# Fitting a helical minibinder to TsaE

The site on TsaE, a tRNA threonylcarbamoyladenosine biosynthesis protein from the Terrabacteria group, posed a mixed chemical problem. Aliphatic and aromatic side chains lay beside charged groups and exposed backbone, so a binder had to cover greasy surface without stranding polar atoms. Every structure and binding change described here came from computation, with none measured at the bench.

Target sequence: MKHEFKSISADQTIEFGKRLAALLKLGDIVLLTGDLGAGKTTITKGIAKGLNITEKVNSPTFNILKIYLKGDKPLFHIDAYRLEDDKRDIGLDEYIGEAGITVIEWPMYIKHLVPSEALEIKITHCDLTSRNIVISGSGHYTKVVSVIAKEFK

Starting binder, 86 residues: QQEEEEIYEELREMDEQIEELERELERLLRQYREAKRDGGSEEVLEELKRKIKRVRKLIRLVERARERLIIYLLERLREERERERQ

Predicted complex (target, then binder):
């Protein structure tokens, strides 16, 4: 199932992430794609906010992985951007499982670790202030996409 | 350096996460021992076992992340020393 909508501001992108978090369960995997600066980390901040995570949420570009434990569920934030040039990704598979919710930015660089069933989100620029967001998923993620489609048009 | 300071701060945060998880693990182990001694239901004992297993997994996950960050820091420091020699 697939749904496409426009976000007109960073606040609306955060609200999307916040609403998404309410639909996620332990073991769920969110794949974020899109150009640099399109809003992948903004969606992650929204998800963290929806999980009531009180820690500061930043892109983990130099450490690849950030773990957030002070919320409703653990959040594993992976940014695989650096792994295009550095093949030292041993052990990242441990963070893809039932221990928390996993959000992966630039998942194409660790494609071999990504399960076939995952929630996919692509965010791209439309114009100066707006973004196009495409959310898709199969299996149990179909319900997540269906709920988002009713709330974000 | 700004990057180096951020890395040390993250390592401190990971140490705090591990300490908090270790306290939770000890609390759960006490609860399990008490429930077993007091003839707790099988459902209660299994739920406690599941929580213990989850906390142990989280400790390992944070420890592995900490190790990875230390390796990154050491590589950055080596690269800086090599540039200074040139």
């Amino acid at each position: 199932m697939k749904h496409e909508f426009k976000s007109i501001s960073a606040d609306q992108t955060i609200e999307f992430g916040k609403r998404l978090a309410a639909l996620l369960k332990l073991g769920d995997i969110v794949l974020l794609t899109g150009d640099l600066g399109a809003g992948k980390t903004t969606i992650t901040k929204g998800i963290a906010k929806g999980l009531n995570i009180t820690e500061k949420v930043n892109s983990p570009t130099f450490n690849i992985l950030k773990i957030y434990l002070k919320g409703d569920k653990p959040l594993f934030h992976i940014d695989a951007y650096r792994l295009e040039d550095d093949k030292r990704d041993i052990g990242l598979d441990e963070y893809i499982g039932e221990a928390g919710i996993t959000v992966i930015e630039w998942p194409m660089y660790i494609k071999h670790l990504v399960p076939s069933e995952a929630l996919e989100i692509k965010i791209t620029h439309c114009d100066l202030t707006s973004r196009n967001i495409v959310i898709s998923g199969s299996g149990h993620y179909t319900k997540v996409v269906s709920v988002i489609a009713k709330e974000f048009k | 350096q700004q990057e180096e300071e951020e890395i040390y701060e993250e390592l401190r945060e990971m140490d705090e996460q591990i300490e908090e998880l270790e306290r939770e693990l000890e609390r759960l182990l006490r609860q399990y021992r008490e429930a077993k001694r007091d003839g707790g239901s099988e459902e209660v004992l299994e739920e406690l076992k599941r929580k213990i297993k989850r906390v142990r997994k989280l400790i390992r996950l944070v420890e592995r992340a900490r190790e990875r960050l230390i390796i990154y820091l050491l590589e950055r420091l080596r690269e800086e020393r090599e540039r200074e020699r040139q």

The binder met the site with two helices. Each variant was made from, and compared with, the best design so far, called the reference. Mutations always refer to the binder.

## 1. V62→M

V62, on helix 2, rested against target I67. The predicted outcome of V62→M for engagement of the target was a large loss. Methionine still reached I67, but despite new contacts elsewhere, binder L61 left target F76 and binder R68 lost its hydrogen bond to target I90. The longer chain probably disturbed the seating of the helix.

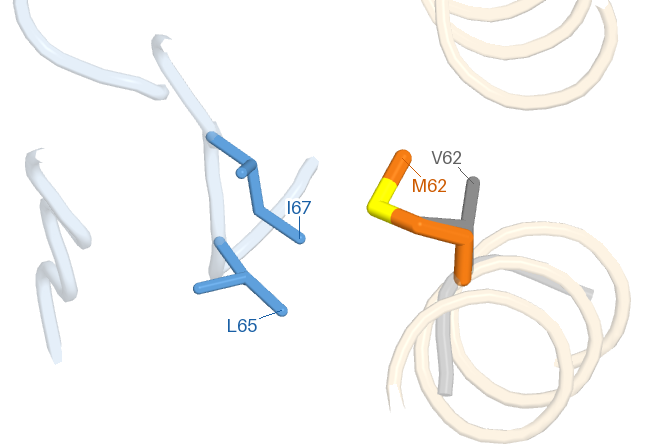
V62→M near target L65 and I67, with the old binder laid onto the new pose; close-ups show the old side chain gray, the new one orange and target residues blue. Here and below, any dashes link polar atoms that lie close in one sampled model; the text follows the consensus of the predictions, so the two can differ.

## 2. L61→I

L61, on helix 2, touched target F76, E94 and Y95 and made a backbone hydrogen bond with Y95. What L61→I did to modelled binding was weaken it. Isoleucine kept both aromatic partners but lost E94 and the hydrogen bond. Since the two residues are isomers, branching closer to the backbone likely spoiled the fit.

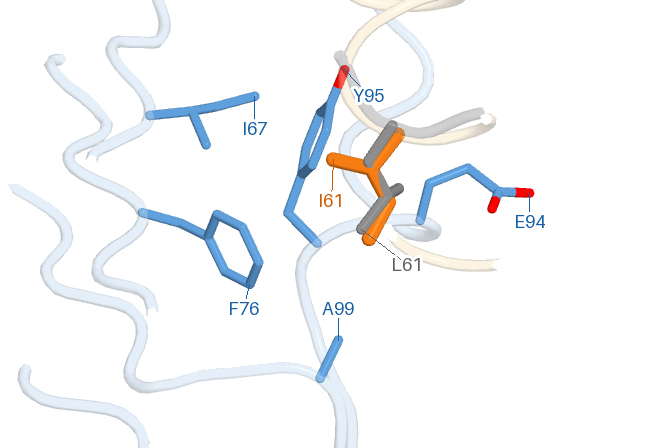
L61→I with target I67, F76, E94, Y95 and A99.

## 3. I7→M + L58→F

I7, on helix 1, lay against target F62, while L58, on helix 2, met target P74 and F76. Note on this pair: predicted binding went down sharply. M7 retained F62, F58 traded P74 for target L69, and binder L61 lost F76. The ring may have crowded its neighbor, though neither mutation was tested alone.

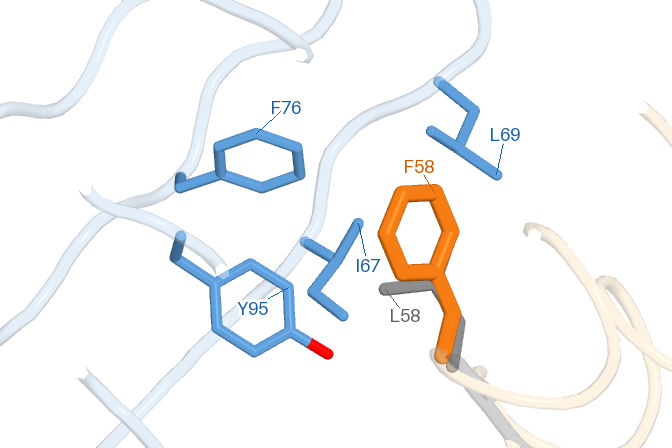
L58→F with target I67, L69, F76 and Y95, the old binder laid onto the new pose.

## 4. Q17→V + R68→L

Q17, on helix 1, hydrogen-bonded to the backbone of target I67 and touched target L69; R68 bonded to the backbone of target I90. The computed outcome for engagement was a loss. V17 only grazed target L69 and K70, and L68 leaned against I90. Nonpolar side chains cannot donate hydrogen bonds, which plausibly explained the cost, though several hydrophobic contacts also slipped.

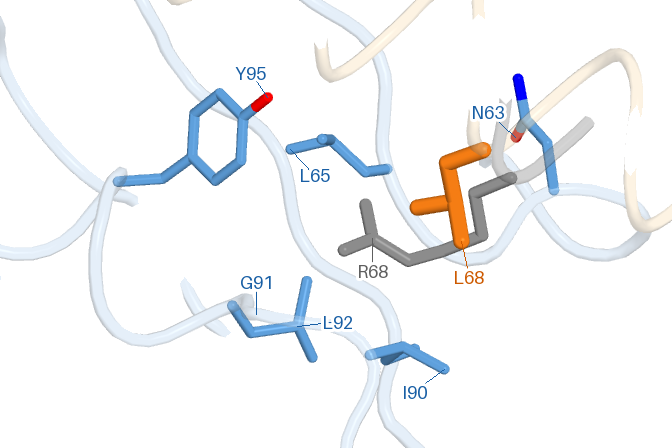
R68→L with target N63, L65, I90, G91, L92 and Y95.

## 5. L21→I + L61→M

L21, on helix 1, touched target L69, and L61 sat among target F76, E94 and Y95. Together, the mutations greatly weakened predicted binding. I21 kept its partner, M61 exchanged E94 for target A99, and binder L58 lost F76. These modest shifts did not readily explain so large a drop.

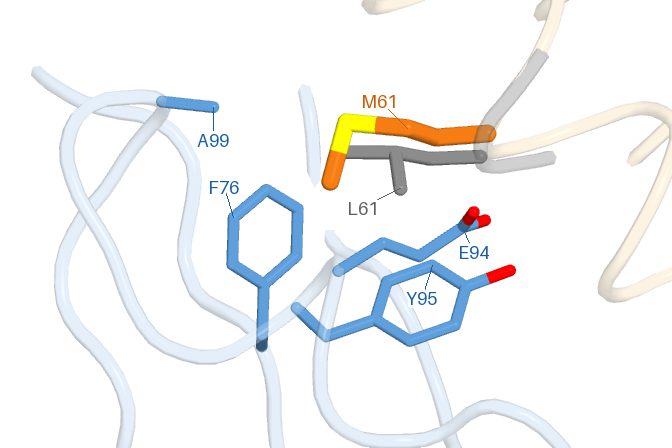
L61→M with target F76, E94, Y95 and A99.

## 6. E10→S + A65→P

E10 hydrogen-bonded to target N63, and A65 made a backbone hydrogen bond with target Y95. Note on these mutations: modelled binding fell steeply. S10 preserved the N63 bond, while P65 touched target L65 and Y95 but lost its bond. Proline lacks an amide hydrogen and strains helices, making it the likelier culprit.

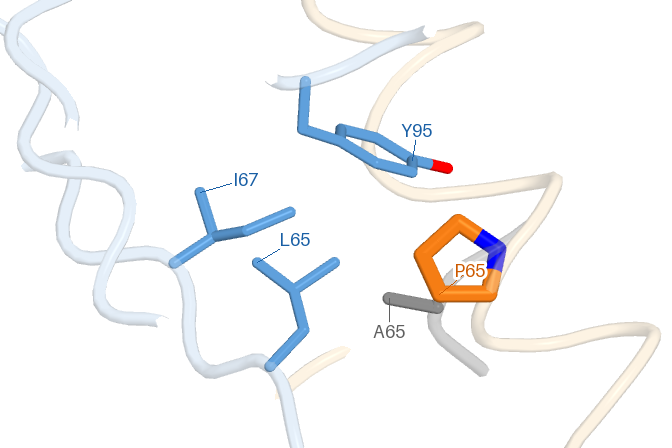
A65→P with target L65, I67 and Y95.

## 7. L61→V

This variant returned to L61 and its contacts with target F76, E94 and Y95. The predicted outcome for engagement was a large loss. Valine kept Y95, including the backbone bond, and met target I67, but gave up F76 and E94. It was apparently too short to span the patch that leucine covered.

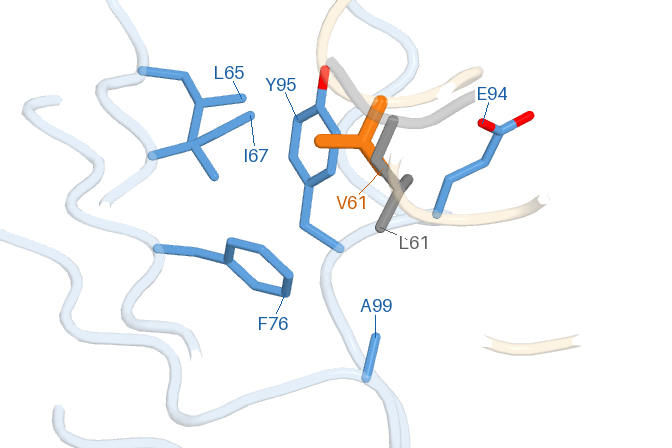
L61→V with target L65, I67, F76, E94, Y95 and A99.

## 8. A65→L + L69→R

A65 had its backbone bond with target Y95, and binder L69 touched target F62 and N63. What the pair did to computed binding was weaken it severely. The new leucine met target L65 and I67 but lost the Y95 bond. R69 bonded to the backbone of target L65 and left F62, while binder V62 lost I67. The new contacts seemingly could not repay those displaced.

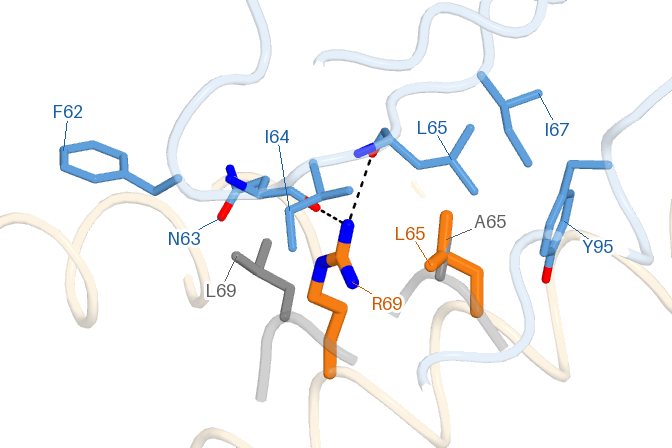
A65→L + L69→R with target F62, N63, I64, L65, I67 and Y95.

## 9. L61→N + Y72→K

L61 occupied the target's F76 and Y95 patch, and Y72, farther along helix 2, lay against target F62. Note on this combination: predicted binding dropped heavily. No reliable bound arrangement emerged, so new contacts could not be read. A polar amide would suit the aromatic patch poorly, consistent with the other losses at position 61.

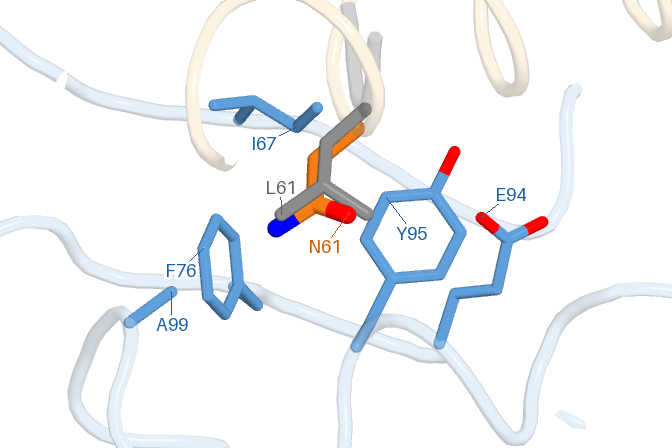
L61→N laid onto the earlier design's pose, with target I67, F76, E94, Y95 and A99.

## 10. L21→M + A65→V

L21 contacted target L69, and A65 bonded through its backbone with target Y95. The modelled outcome for engagement was a large loss. M21 kept its partner and V65 touched target L65, but binder positions 61 and 65 both lost their Y95 bonds, and binder V62 left target I67. Valine's branch may have pushed the helix out of place, although M21 could have contributed.

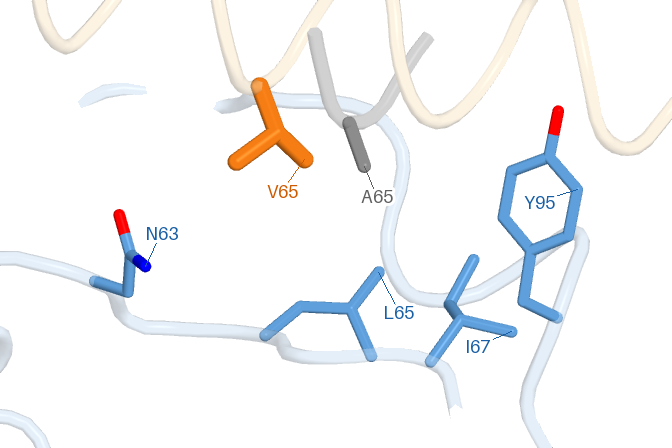
A65→V with target N63, L65, I67 and Y95.

## 11. L58→E + R68→H

L58 touched target P74 and F76, while R68 reached the backbone of target I90. These mutations weakened predicted binding drastically, leaving the binder's placement uncertain. A carboxylate facing nonpolar surface and a histidine lacking arginine's reach were both plausible, inseparable causes.

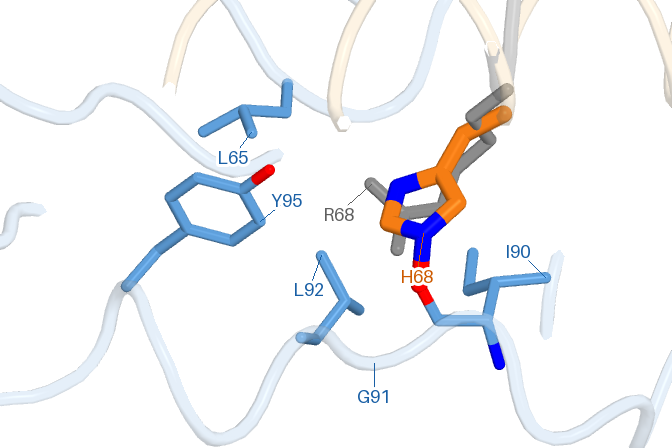
R68→H with target L65, I90, G91, L92 and Y95.

## 12. L21→F + Y72→F

L21 lay against target L69, and Y72 against target F62. Note on the two phenylalanines: computed binding went far down. Again there was no trustworthy complex to inspect. Added bulk at 21 or the missing hydroxyl at 72 might have mattered, but no contacts could decide between them.

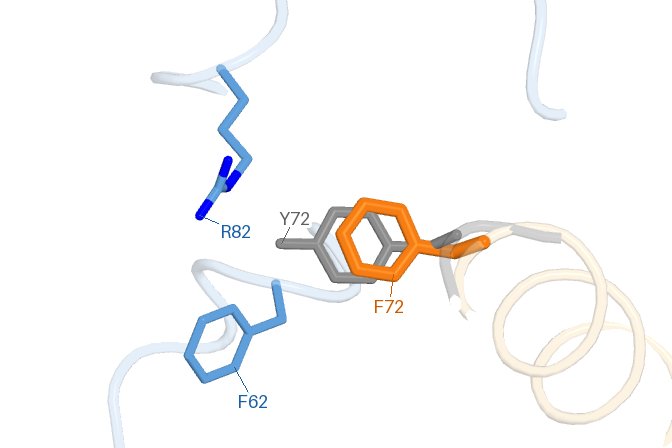
Y72→F with target F62 and R82.

## 13. Q2→E + Y72→K

Q2 had no lasting target contact, whereas Y72 touched target F62. The predicted outcome for engagement was an improvement, and this variant became the reference. E2 stayed uninvolved, while K72 both lay against F62 and hydrogen-bonded to its backbone. Binder E75 gained a salt bridge with target R88, and binder L58 lost F76.

Lysine's hydrocarbon stem and amino tip probably suited a loop offering both a ring and a carbonyl, though E2 may have helped indirectly. In hindsight, this pointed to L61→N as the problem in variant 9.

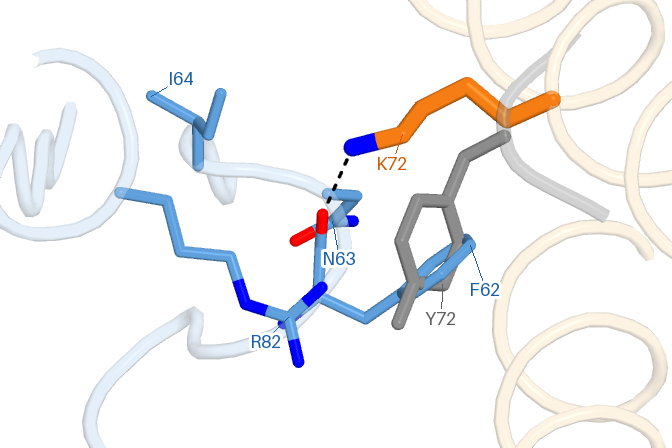
Y72→K with target F62, N63, I64 and R82.

## 14. A65→H

A65 offered only its backbone bond with target Y95. What A65→H did to modelled binding was strengthen it, and the mutation joined the reference. Histidine kept that bond, nestled against target L65 and I67, and hydrogen-bonded to the backbone of target L65. Binder E10 switched from target N63 to a salt bridge with K66. A flat, polar ring seemed able to cover the strand while satisfying its backbone, which the proline, leucine and valine side chains could not do.

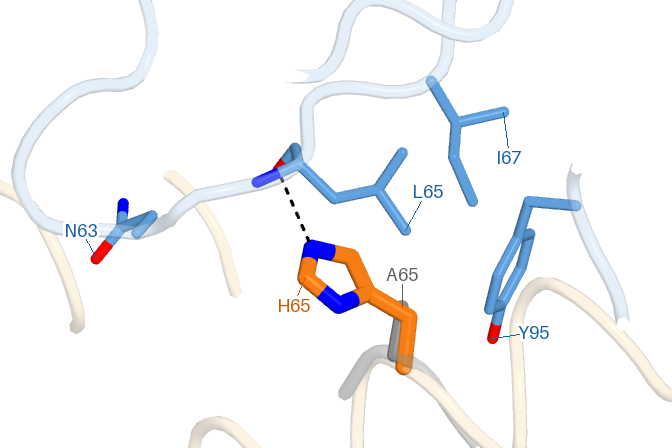
A65→H with target N63, L65, I67 and Y95.

## 15. E10→D + I70→Q

E10 now touched target K66 and formed a salt bridge with it; I70 had no persistent partner. Note on this pair: predicted binding went up, and both mutations were carried forward. D10 held K66 and restored the hydrogen bond to target N63, while Q70 stayed off the target. The shorter acid may have been better placed to serve both partners, but an indirect effect of Q70 remained possible.

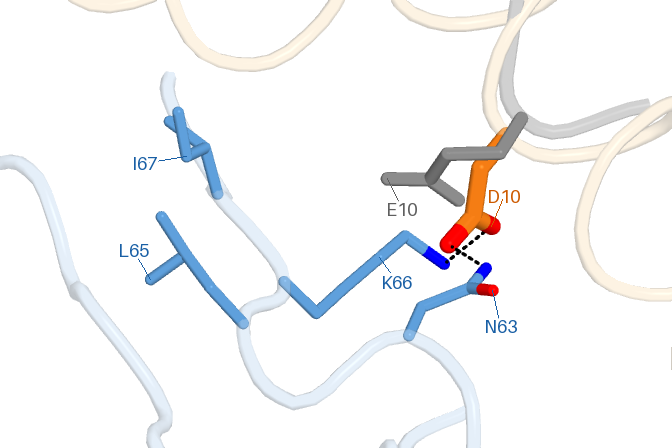
E10→D with target N63, L65, K66 and I67.

## 16. I7→V + R64→F

I7 touched target F62, and R64 lay along target E94 in a salt bridge. The computed outcome for engagement was a loss. V7 kept F62, and F64 spread over target G91, E94 and Y95. Broader coverage probably failed to replace the charge pairing, though the smaller valine might also have cost something.

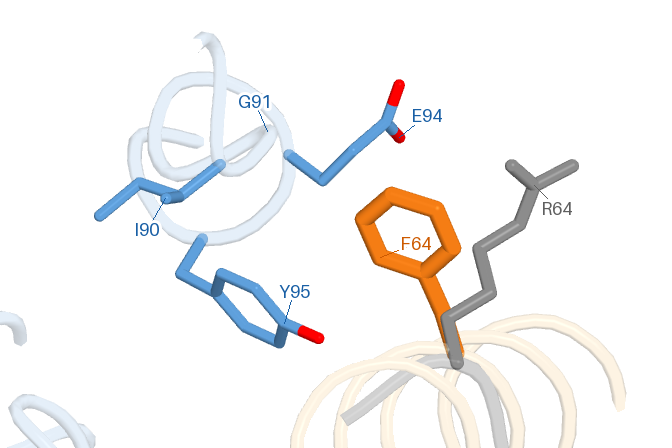
R64→F with target I90, G91, E94 and Y95.

## 17. L58→M + R64→Y

L58 rested on target P74, and R64 paired with target E94. The two mutations weakened predicted binding, so the reference stood. M58 additionally reached target L69 and F76, but binder L61 lost F76. Y64 covered target G91, E94 and Y95 without a salt bridge. The resemblance to variant 16 suggested that the charge mattered, although neither variant isolated it.

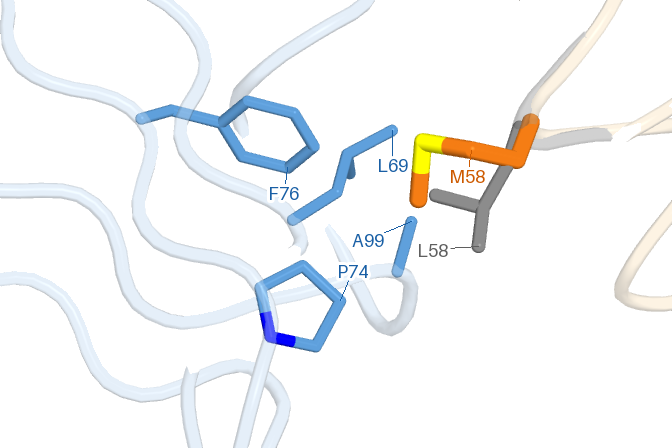
L58→M with target L69, P74, F76 and A99.

## 18. H65→K

H65 touched target L65 and I67 and bonded with the L65 backbone and Y95. Note on H65→K: modelled binding went down sharply. Lysine reproduced those contacts, while binder E3 lost a salt bridge with target R82 and binder R64 loosened against target E94. The local contacts did not explain the drop; histidine's rigidity or lysine's charge may have made the difference.

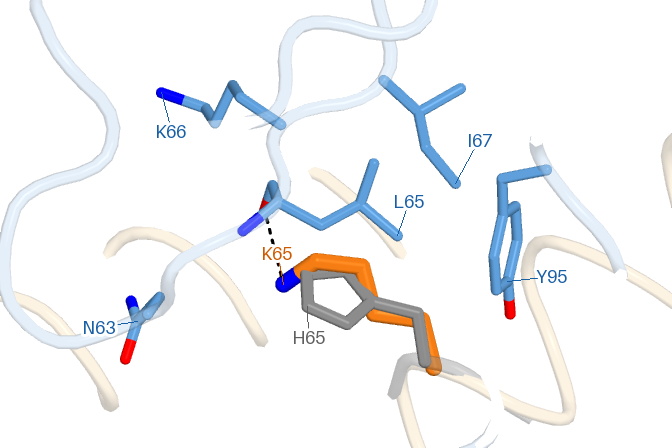
H65→K with target N63, L65, K66, I67 and Y95.

## The resulting design and what TsaE wants

The best design was variant 15, carrying Q2→E + E10→D + A65→H + I70→Q + Y72→K. Its predicted binding was far better than the starting binder's, and its interface was modelled with confidence.

Final sequence: QEEEEEIYEDLREMDEQIEELERELERLLRQYREAKRDGGSEEVLEELKRKIKRVRKLIRLVERHRERLQIKLLERLREERERERQ

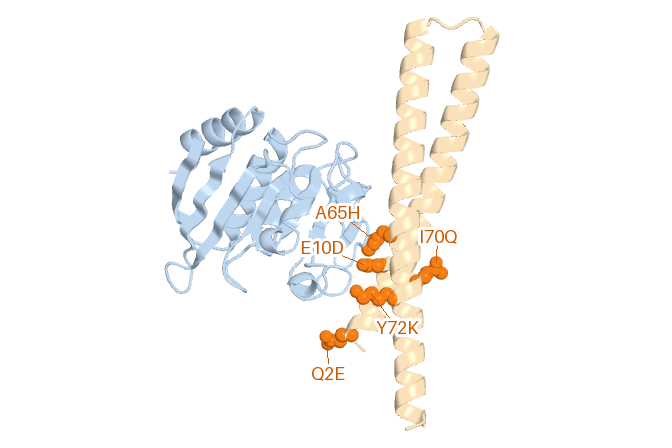
The whole final complex, with the target pale blue, the binder pale orange and side chains that differ from the start as orange spheres.

The predictions favored a closely fitted core on helix 2: leucine at binder position 61 against target F76 and Y95, compact valine at 62 against target I67, and histidine at 65 along the target strand. Single mutations supported each choice. Binder I7, L21 and L58 supplied nonpolar contacts with target F62, L69 and P74, respectively, though they were only changed in pairs.

Around that core, and also on paired evidence, the predictions favored polar side chains with specific partners. Binder Q17, R68 and K72 bonded to the target backbone at I67, I90 and F62. Binder D10 met target N63 and K66, and binder R64 paired with target E94.

The changes to avoid, by these predictions, were reshaping L61, lengthening V62, putting lysine or probably an aliphatic residue larger than alanine at 65, and trading a salt bridge or backbone hydrogen bond for extra hydrophobic surface.